# Designing a minibinder against methylglyoxal synthase

Methylglyoxal synthase is an enzyme that converts dihydroxyacetone phosphate into methylglyoxal and phosphate.

Target sequence: MKEVSVPATKRIALVAHDNRKEDLVSWVKAHREILSKHRLFGTGTTGKLISEETGLPVTRFLSGPLGGDQQIGAKIAEGDLDIVVFFWDPLTAQPHDPDVKALLRIAVLYNVPMACNRSTADYMISSPQFTISYEKVLLNFELLCES

Starting binder, 94 residues: VSDAKIRRMDSSDAIVRMHMLRKFVREVKSPALRARFDRVVDEFDRVERSKEAARAAGAGADAEEELAEALASVMRQIFAIAPEVREILRRQSQ

This is the structural model for those sequences.
């Protein structure tokens, strides 16, 4: 096991499937003051919507070759994100359902806090760790050579 | 990795491993290995697009088997690249 420092100012990805965008915007509005102290990121449409509805600056990711959900996974693997709030849609079949599964697995692997619903997001933002620097434990996996 | 294990893998297995590998491939001082990795990523993307097209067209079991075989090929290439990346990085750190 290895420890990595998580800074006090968090890099937070804010992403939602279409039918969940209103819920995400509502959560951001409810916590606007806390979120204003952090670096917010989102995909093009989600990031734009949040910025327009809340006035908070949101840095937009460009789409990657593997789709929007995998953009987040890539950033997690690169150590570029500290927190993910991804309100995905469990009721509408998505062409990229394996992308959601992969993102969940990536978040586990890199020990990145991930909230996929309002309740978890509320617990997360209430934690002292949301605003302080702390050490997180990484699982030190060997490269993918497991036989 | 057994061939039976590879055949049970799905797209999320490829996605996770490619994200893990990409970080290390960037550190490798081998343009040929980076190009191999990029080709595997491109092949996976083509497989995923073909799965979408087949699903939209209502394709049957033969098309599904061909796509499963294509994914297995992607997985075999990932598993071939991973230990080579590890070895090169180990040597670069000496």
């Amino acid at each position: 096991m290895k420890e990595v420092s998580v800074p006090a100012t968090k890099r937070i990805a804010l992403v939602a499937h279409d039918n969940r965008k209103e819920d995400l915007v509502s959560w951001v509005k409810a916590h606007r003051e806390i979120l204003s102290k952090h670096r917010l990121f989102g995909t093009g449409t989600t990031g734009k919507l949040i910025s327009e509805e809340t006035g908070l600056p949101v840095t937009r990711f460009l789409s990657g070759p593997l789709g929007g959900d995998q953009q987040i996974g890539a950033k997690i693997a690169e150590g570029d994100l500290d927190i993910v709030v991804f309100f995905w849609d469990p009721l509408t079949a998505q062409p990229h359902d394996p992308d959601v599964k992969a993102l969940l697995r990536i978040a586990v692997l890199y020990n990145v806090p991930m909230a996929c619903n309002r309740s978890t997001a509320d617990y997360m933002i209430s934690s002292p760790q949301f605003t302080i620097s702390y050490e997180k434990v990484l699982l030190n996996f060997e490269l993918l050579c497991e036989s | 990795v057994s061939d039976a294990k590879i055949r049970r893998m799905d797209s999320s297995d490829a996605i996770v491993r490619m994200h893990m590998l990409r970080k290390f491939v960037r550190e490798v001082k081998s343009p040929a290995l980076r190009a191999r990795f990029d080709r595997v990523v491109d092949e996976f993307d083509r497989v995923e697009r073909s799965k979408e097209a087949a699903r939209a067209a209502g394709a049957g079991a033969d098309a599904e088997e061909e796509l499963a075989e294509a994914l297995a090929s992607v997985m075999r290439q990932i598993f071939a690249i991973a230990p080579e990346v590890r070895e090169i990085l180990r040597r670069q750190s000496q």

The site spans the target's helical stretches around Gly73–Glu78 and Pro95–Tyr110, the loop bearing Leu66, and the C-terminal segment from Phe141 to Ser147. The binder faces it mainly with helix 2, while helix 4 lies near that C-terminal segment. All structures and outcomes here are computed predictions, and none has been measured. Each variant is compared with the template, the best design so far, and its mutations are carried forward only if it scores higher.

1. S12E/R26Y scores below the template. The binder's Ser12 had nestled against the target's Lys101 and Ala102 and hydrogen-bonded to Arg105, while the binder's Arg26 formed a salt bridge with Glu78. Glutamate may be too large for the first position, and tyrosine lacks the charge for the second. The variant cannot be placed reliably, so both explanations are inferences.

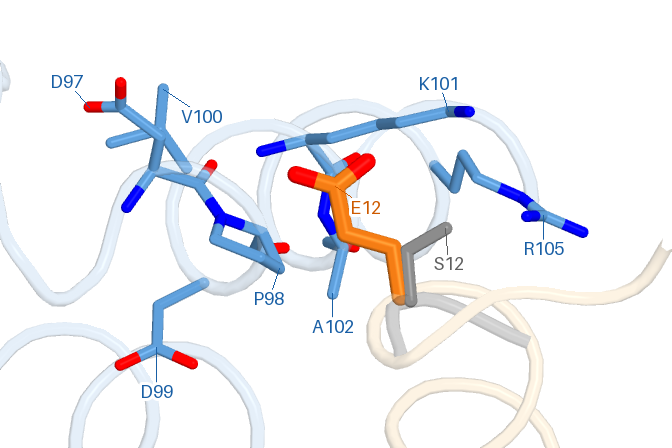
S12E, laid onto the earlier design's pose near the target's Lys101, Ala102 and Arg105, with the old side chain gray, the new one orange and target residues blue. Dashes in these pictures mark polar contacts in a single prediction; the text goes by what most predictions agree on, which may be fewer bonds.

2. E65D/Q92R leaves predicted affinity essentially unchanged. Both positions lie in the binder's helix 4, and neither makes a lasting contact with the target before or after mutation.

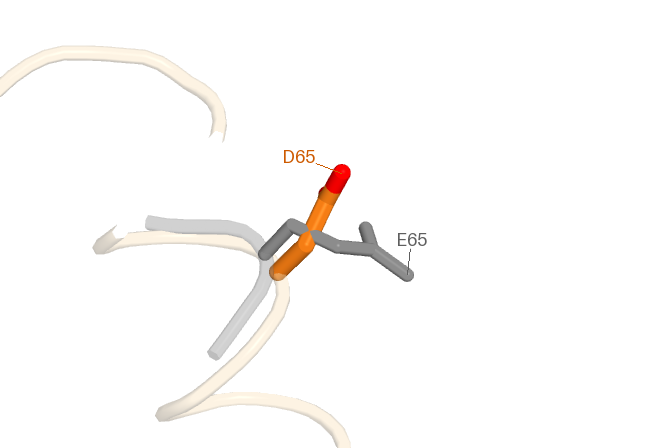
E65D, with no target residue near enough to be drawn.

3. With S12M/V16W, the modelled interface deteriorates, and no dependable binding arrangement emerges. The binder's Val16 had rested on the target's Ala102, Arg105 and Ile106, one helical turn from the binder's Ser12. Enlarging both side chains plausibly holds the helices apart, and methionine cannot replace the serine's hydrogen bond.

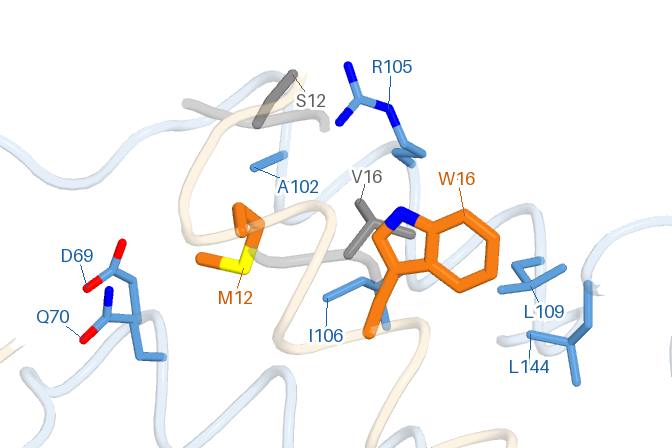
S12M/V16W beside the target's Ala102, Arg105, Ile106 and Leu109.

4. R17K/E52R scores level with the template. The binder's Lys17 keeps the contact with the target's Leu144, and the close approach of like charges at the target's Arg105 disappears. Binder position 52, in helix 3, gives up only a glancing contact with the target's Pro95. Any relief of repulsion brings no net gain.

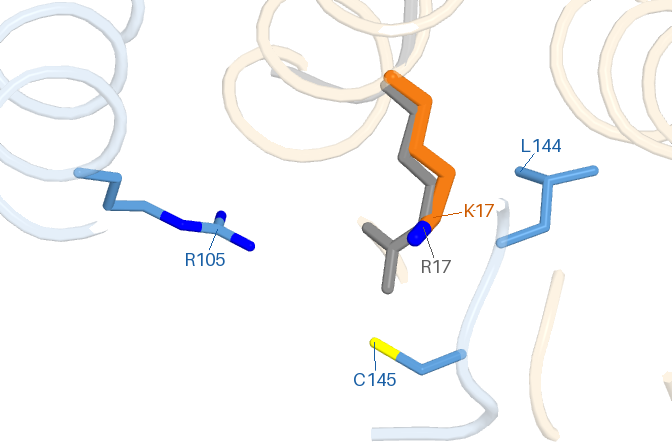
R17K near the target's Arg105, Leu144 and Cys145.

5. For D13H/H19R, predicted affinity decreases, and the binder's placement becomes uncertain. Its Asp13 had formed a salt bridge with the target's Arg105. Its His19 had sat among the target's Leu66, Gln70, Gly73, Ala74 and Ile106, hydrogen-bonding to the Gln70 backbone. Losing the ion pair or pushing a charge into this largely nonpolar pocket could each be responsible.

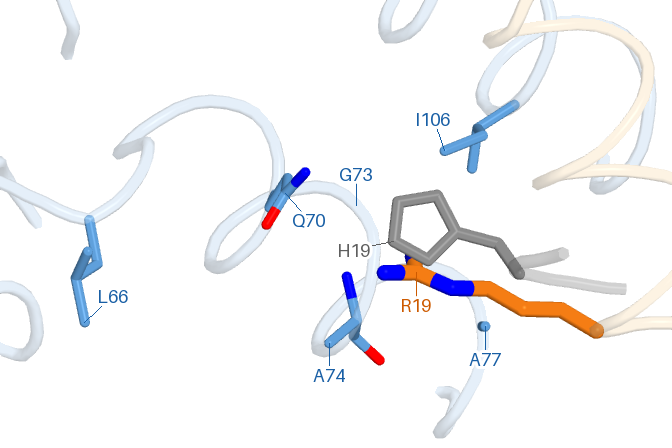
H19R among the target's Leu66, Gln70, Gly73, Ala74 and Ile106.

6. S12V/R17L scores below the template and yields no trustworthy model of the complex. Leucine removes the binder's positive charge near the target's Arg105, but valine removes the hydroxyl that bonded to that same arginine. The loss at position 12 may outweigh any benefit, though the mutations cannot be separated here.

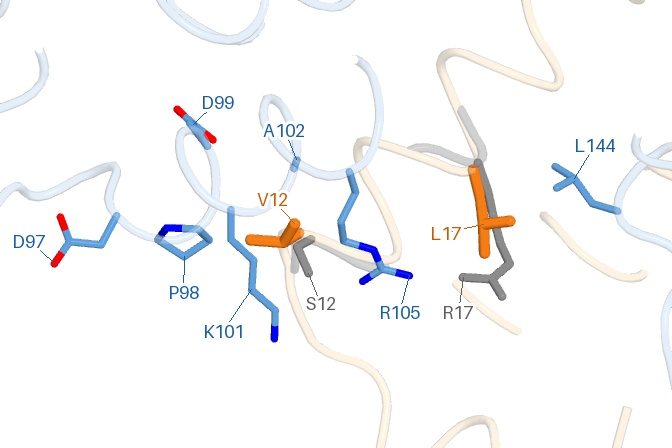
S12V/R17L, laid onto the earlier design's pose near the target's Ala102, Arg105 and Leu144.

7. The modelled interface deteriorates with P83R/R86W. In helix 4, the binder's Pro83 had only grazed the target's Cys145, whereas the binder's Arg86 touched that cysteine and paired with Glu142. Tryptophan cannot form the salt bridge, which is one possible cause, but the variant's position is too uncertain to tell.

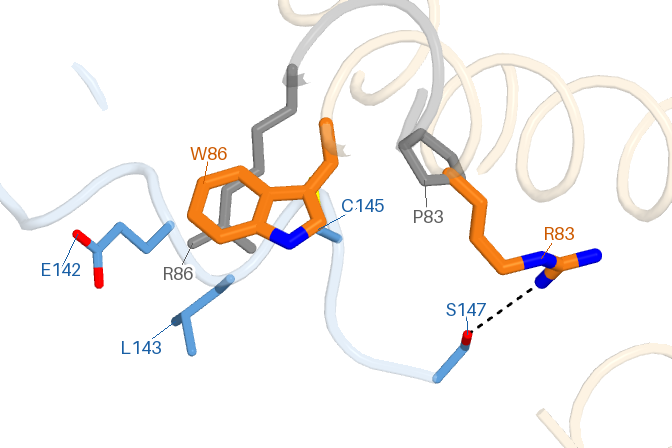
P83R/R86W beside the target's Glu142, Leu143, Cys145 and Ser147.

8. H19W/F24H scores far above the template. The binder's Trp19 gives up the hydrogen bond to the target's Gln70, keeps Leu66, Gly73, Ala74 and Ile106, and also reaches Ala102 and Leu103. The large indole ring probably fills the pocket more completely. The binder's Arg22 also gains a salt bridge to the target's Glu78. Position 24 makes no persistent contact in either form, which points to tryptophan without isolating it. This variant becomes the template.

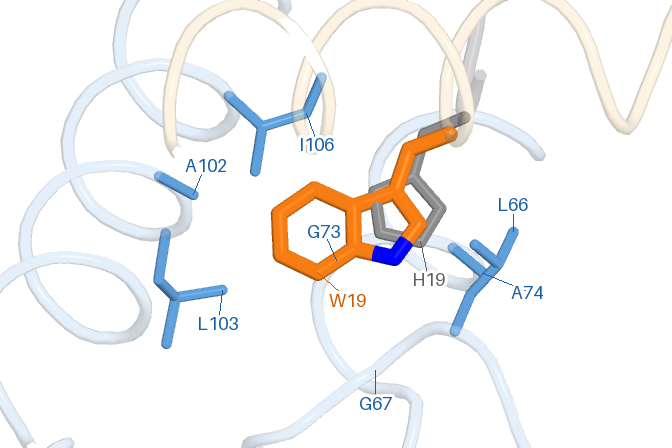
H19W among the target's Leu66, Gly73, Ala74, Ala102, Leu103 and Ile106.

9. Predicted affinity decreases with I6L/S12V. The binder's Val12 touches the target's Pro98, Lys101, Ala102 and Arg105, but the hydrogen bond to Arg105 is gone, as is the salt bridge from the binder's Asp10 to Lys101. Position 6, in helix 1, stays clear of the target. Every replacement of Ser12 so far has accompanied a decline, suggesting that its small size and hydroxyl suit this spot.

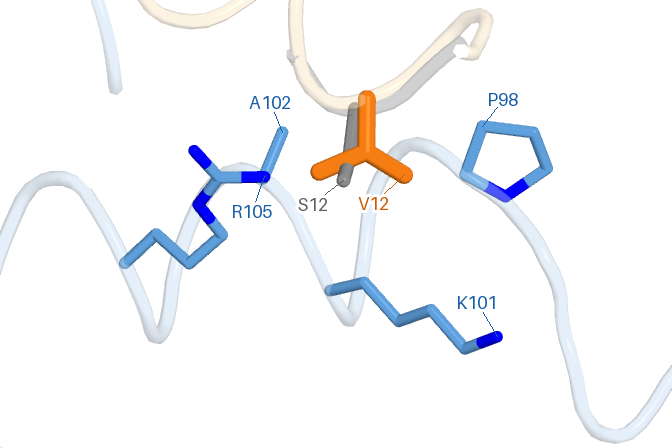
S12V against the target's Pro98, Lys101, Ala102 and Arg105.

10. W19Y/F79Y scores below the template. The binder's Tyr19 recovers the hydrogen bond to the target's Gln70 backbone but does not reach Ala102 or Leu103. In helix 4, the binder's Tyr79 now meets the target's Leu144. Filling the pocket appears to be worth more than the hydrogen bond, although the added hydroxyl at position 79 could also carry a cost.

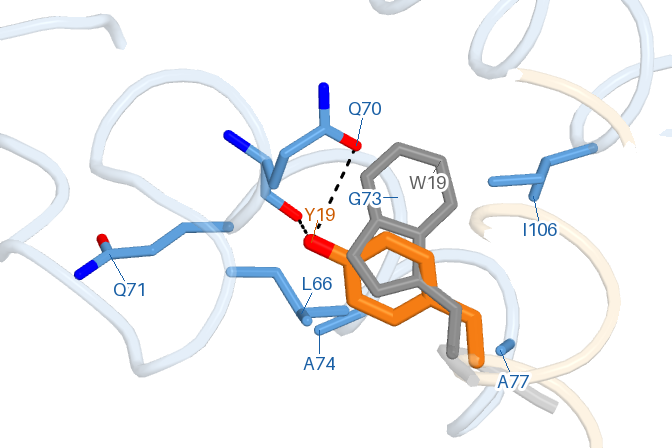
W19Y among the target's Leu66, Gln70, Gly73, Ala74 and Ile106.

11. With A82M/V85T, the modelled interface improves. The binder's Ala82 had touched only the target's Cys145, whereas the longer, flexible methionine lies against Leu143, Leu144 and Glu146. The binder's Thr85 reaches the target's Leu144, which valine did not, and the binder's Arg17 gains a salt bridge with Glu146. Helix 4 seems to cradle the target's tail better, and both mutations enter the template.

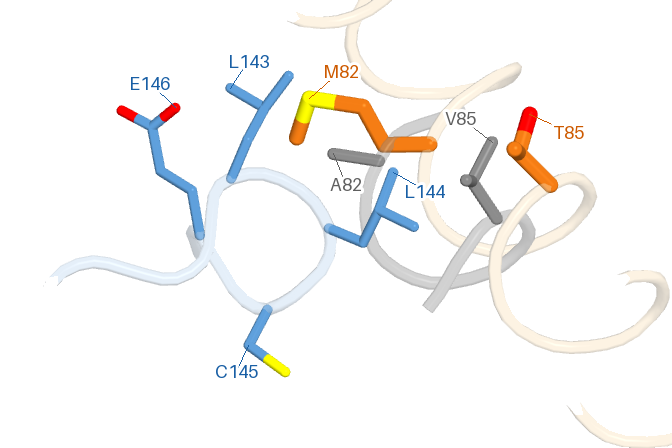
A82M/V85T along the target's Leu143, Leu144, Cys145 and Glu146.

12. Predicted affinity decreases sharply for W19H/Q92R. The binder's restored His19 bonds to the target's Gln70 backbone but misses Leu66, Ala102 and Leu103, and the binder's Arg22 loses its salt bridge with Glu78. Q92R again makes no contact and was tolerated in variant 2, so the smaller ring is the likely cause.

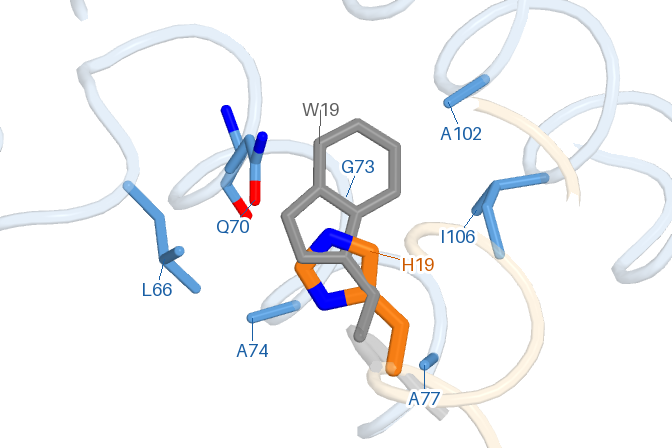
W19H among the target's Leu66, Gln70, Gly73, Ala74, Ala102 and Ile106.

13. H24M/E52L scores far below the template. The binder's His24 has come to rest against the target's Leu144 in the template, and methionine does not keep this contact. The binder's Arg17 also loses its hold on the target's Leu143 and Glu146. Leucine at binder position 52 touches the target's Pro95 just as glutamate did. A disturbed tail is a plausible explanation, but neither mutation is tested alone.

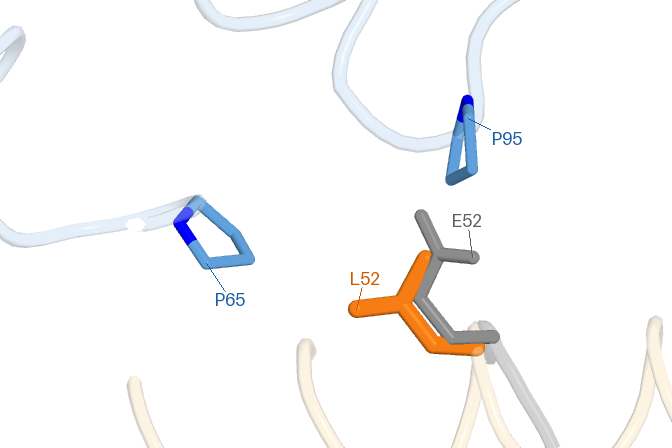
E52L near the target's Pro65 and Pro95.

14. The modelled interface is about as good with D3E/I15F as without it. The binder's Phe15 keeps the target's Ala102 and trades Pro98 for Gln70 and Asp99, apparently an even exchange. Binder position 3 remains out of contact.

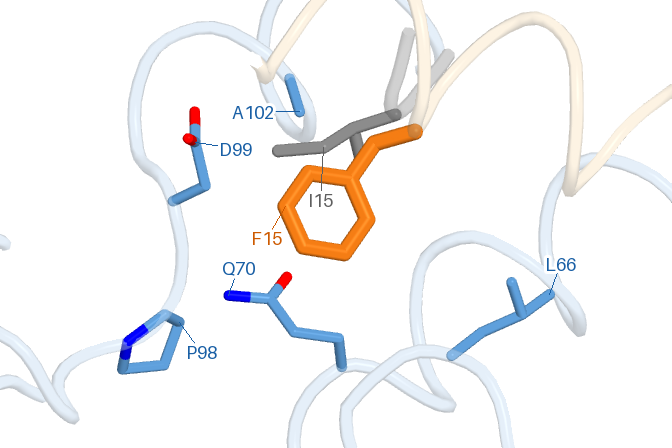
I15F near the target's Gln70, Pro98, Asp99 and Ala102.

15. Predicted affinity increases with K5R/M20I. The binder's Lys5 had merely brushed the target's Ser147, whereas Arg5 forms a salt bridge with Glu146. The binder's Ile20 keeps the target's Ile106, Tyr110 and Leu143 while releasing Leu109 and Phe141. The gain may come from the new ion pair, from a more rigid side chain on this hydrophobic patch, or from both. The pair is carried forward.

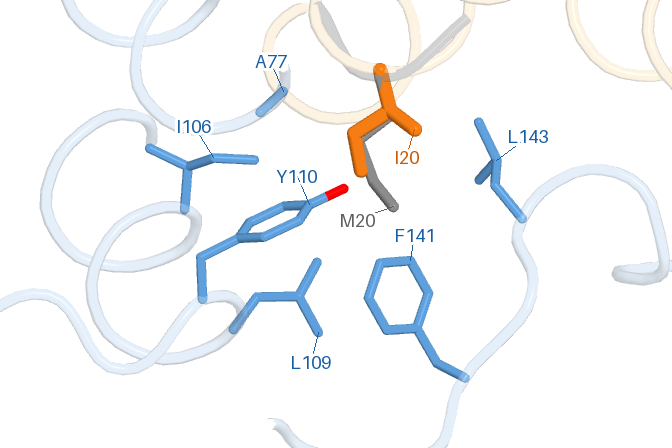
M20I among the target's Ile106, Leu109, Tyr110, Phe141 and Leu143.

16. With I20M/F79L, the modelled interface deteriorates markedly. The binder's Met20 touches only the target's Phe141, and the binder's Leu79 loses the contact that phenylalanine made with Glu146. The salt bridges from the binder's Arg5 and Arg17 to Glu146 also vanish. Since methionine served at position 20 in earlier templates, the reversion alone may not explain so large a drop, and the aromatic ring at position 79 may help seat the tail.

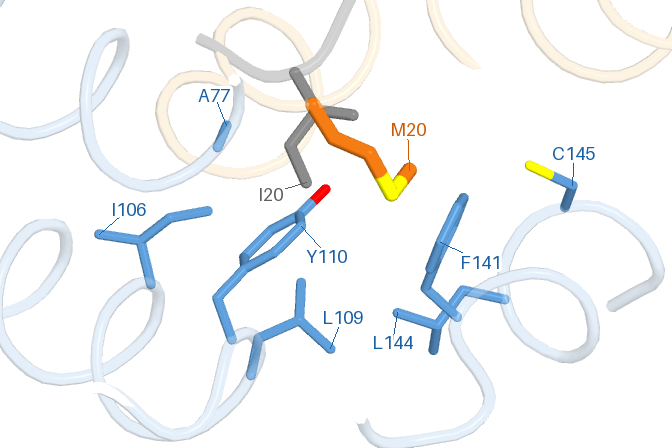
I20M near the target's Ile106, Leu109, Tyr110 and Phe141.

The best design overall is variant 15, which carries K5R/H19W/M20I/F24H/A82M/V85T. It scores far above the starting binder, and its interface is predicted with confidence.

Final sequence: VSDARIRRMDSSDAIVRMWILRKHVREVKSPALRARFDRVVDEFDRVERSKEAARAAGAGADAEEELAEALASVMRQIFAIMPETREILRRQSQ

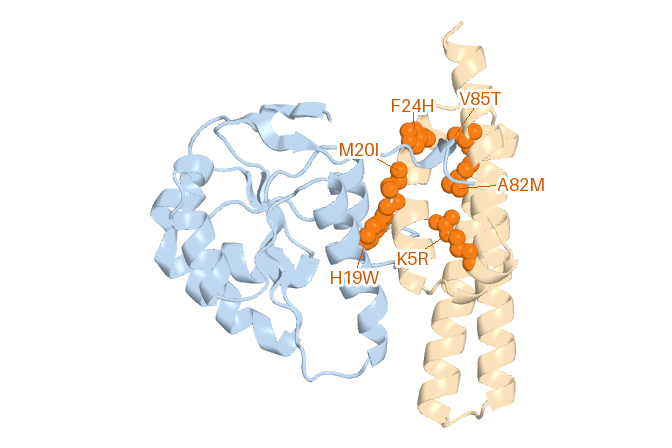
The final complex, with the target pale blue, the binder pale orange and the side chains that differ from the start as orange spheres.

The predictions favor a binder whose helix 2 carries the core of the interface. The clearest preference is for tryptophan at position 19, filling the target's pocket between Leu66, Gly73, Ala74, Ala102, Leu103 and Ile106. Beside it, a hydrophobic residue such as Ile20 covers the target's Ile106, Tyr110 and Leu143. Compact Ser12 and Val16 fit against the target's Ala102 and Arg105.

Around this core, the models favor complementary charges: the binder's Asp10 and Asp13 facing the target's Lys101 and Arg105, Arg22 and Arg26 facing Glu78, and Arg5 and Arg17 facing Glu146. The target's tail, from Leu143 to Glu146, is best enclosed by the binder's His24, Phe79, Met82, Thr85 and Arg86.

Because the mutations came in pairs, these individual preferences remain inferences. The predictions argue against smaller rings or a positive charge at position 19, added bulk at 12 and 16, and changes that break the surrounding salt bridges or loosen the grip on the tail.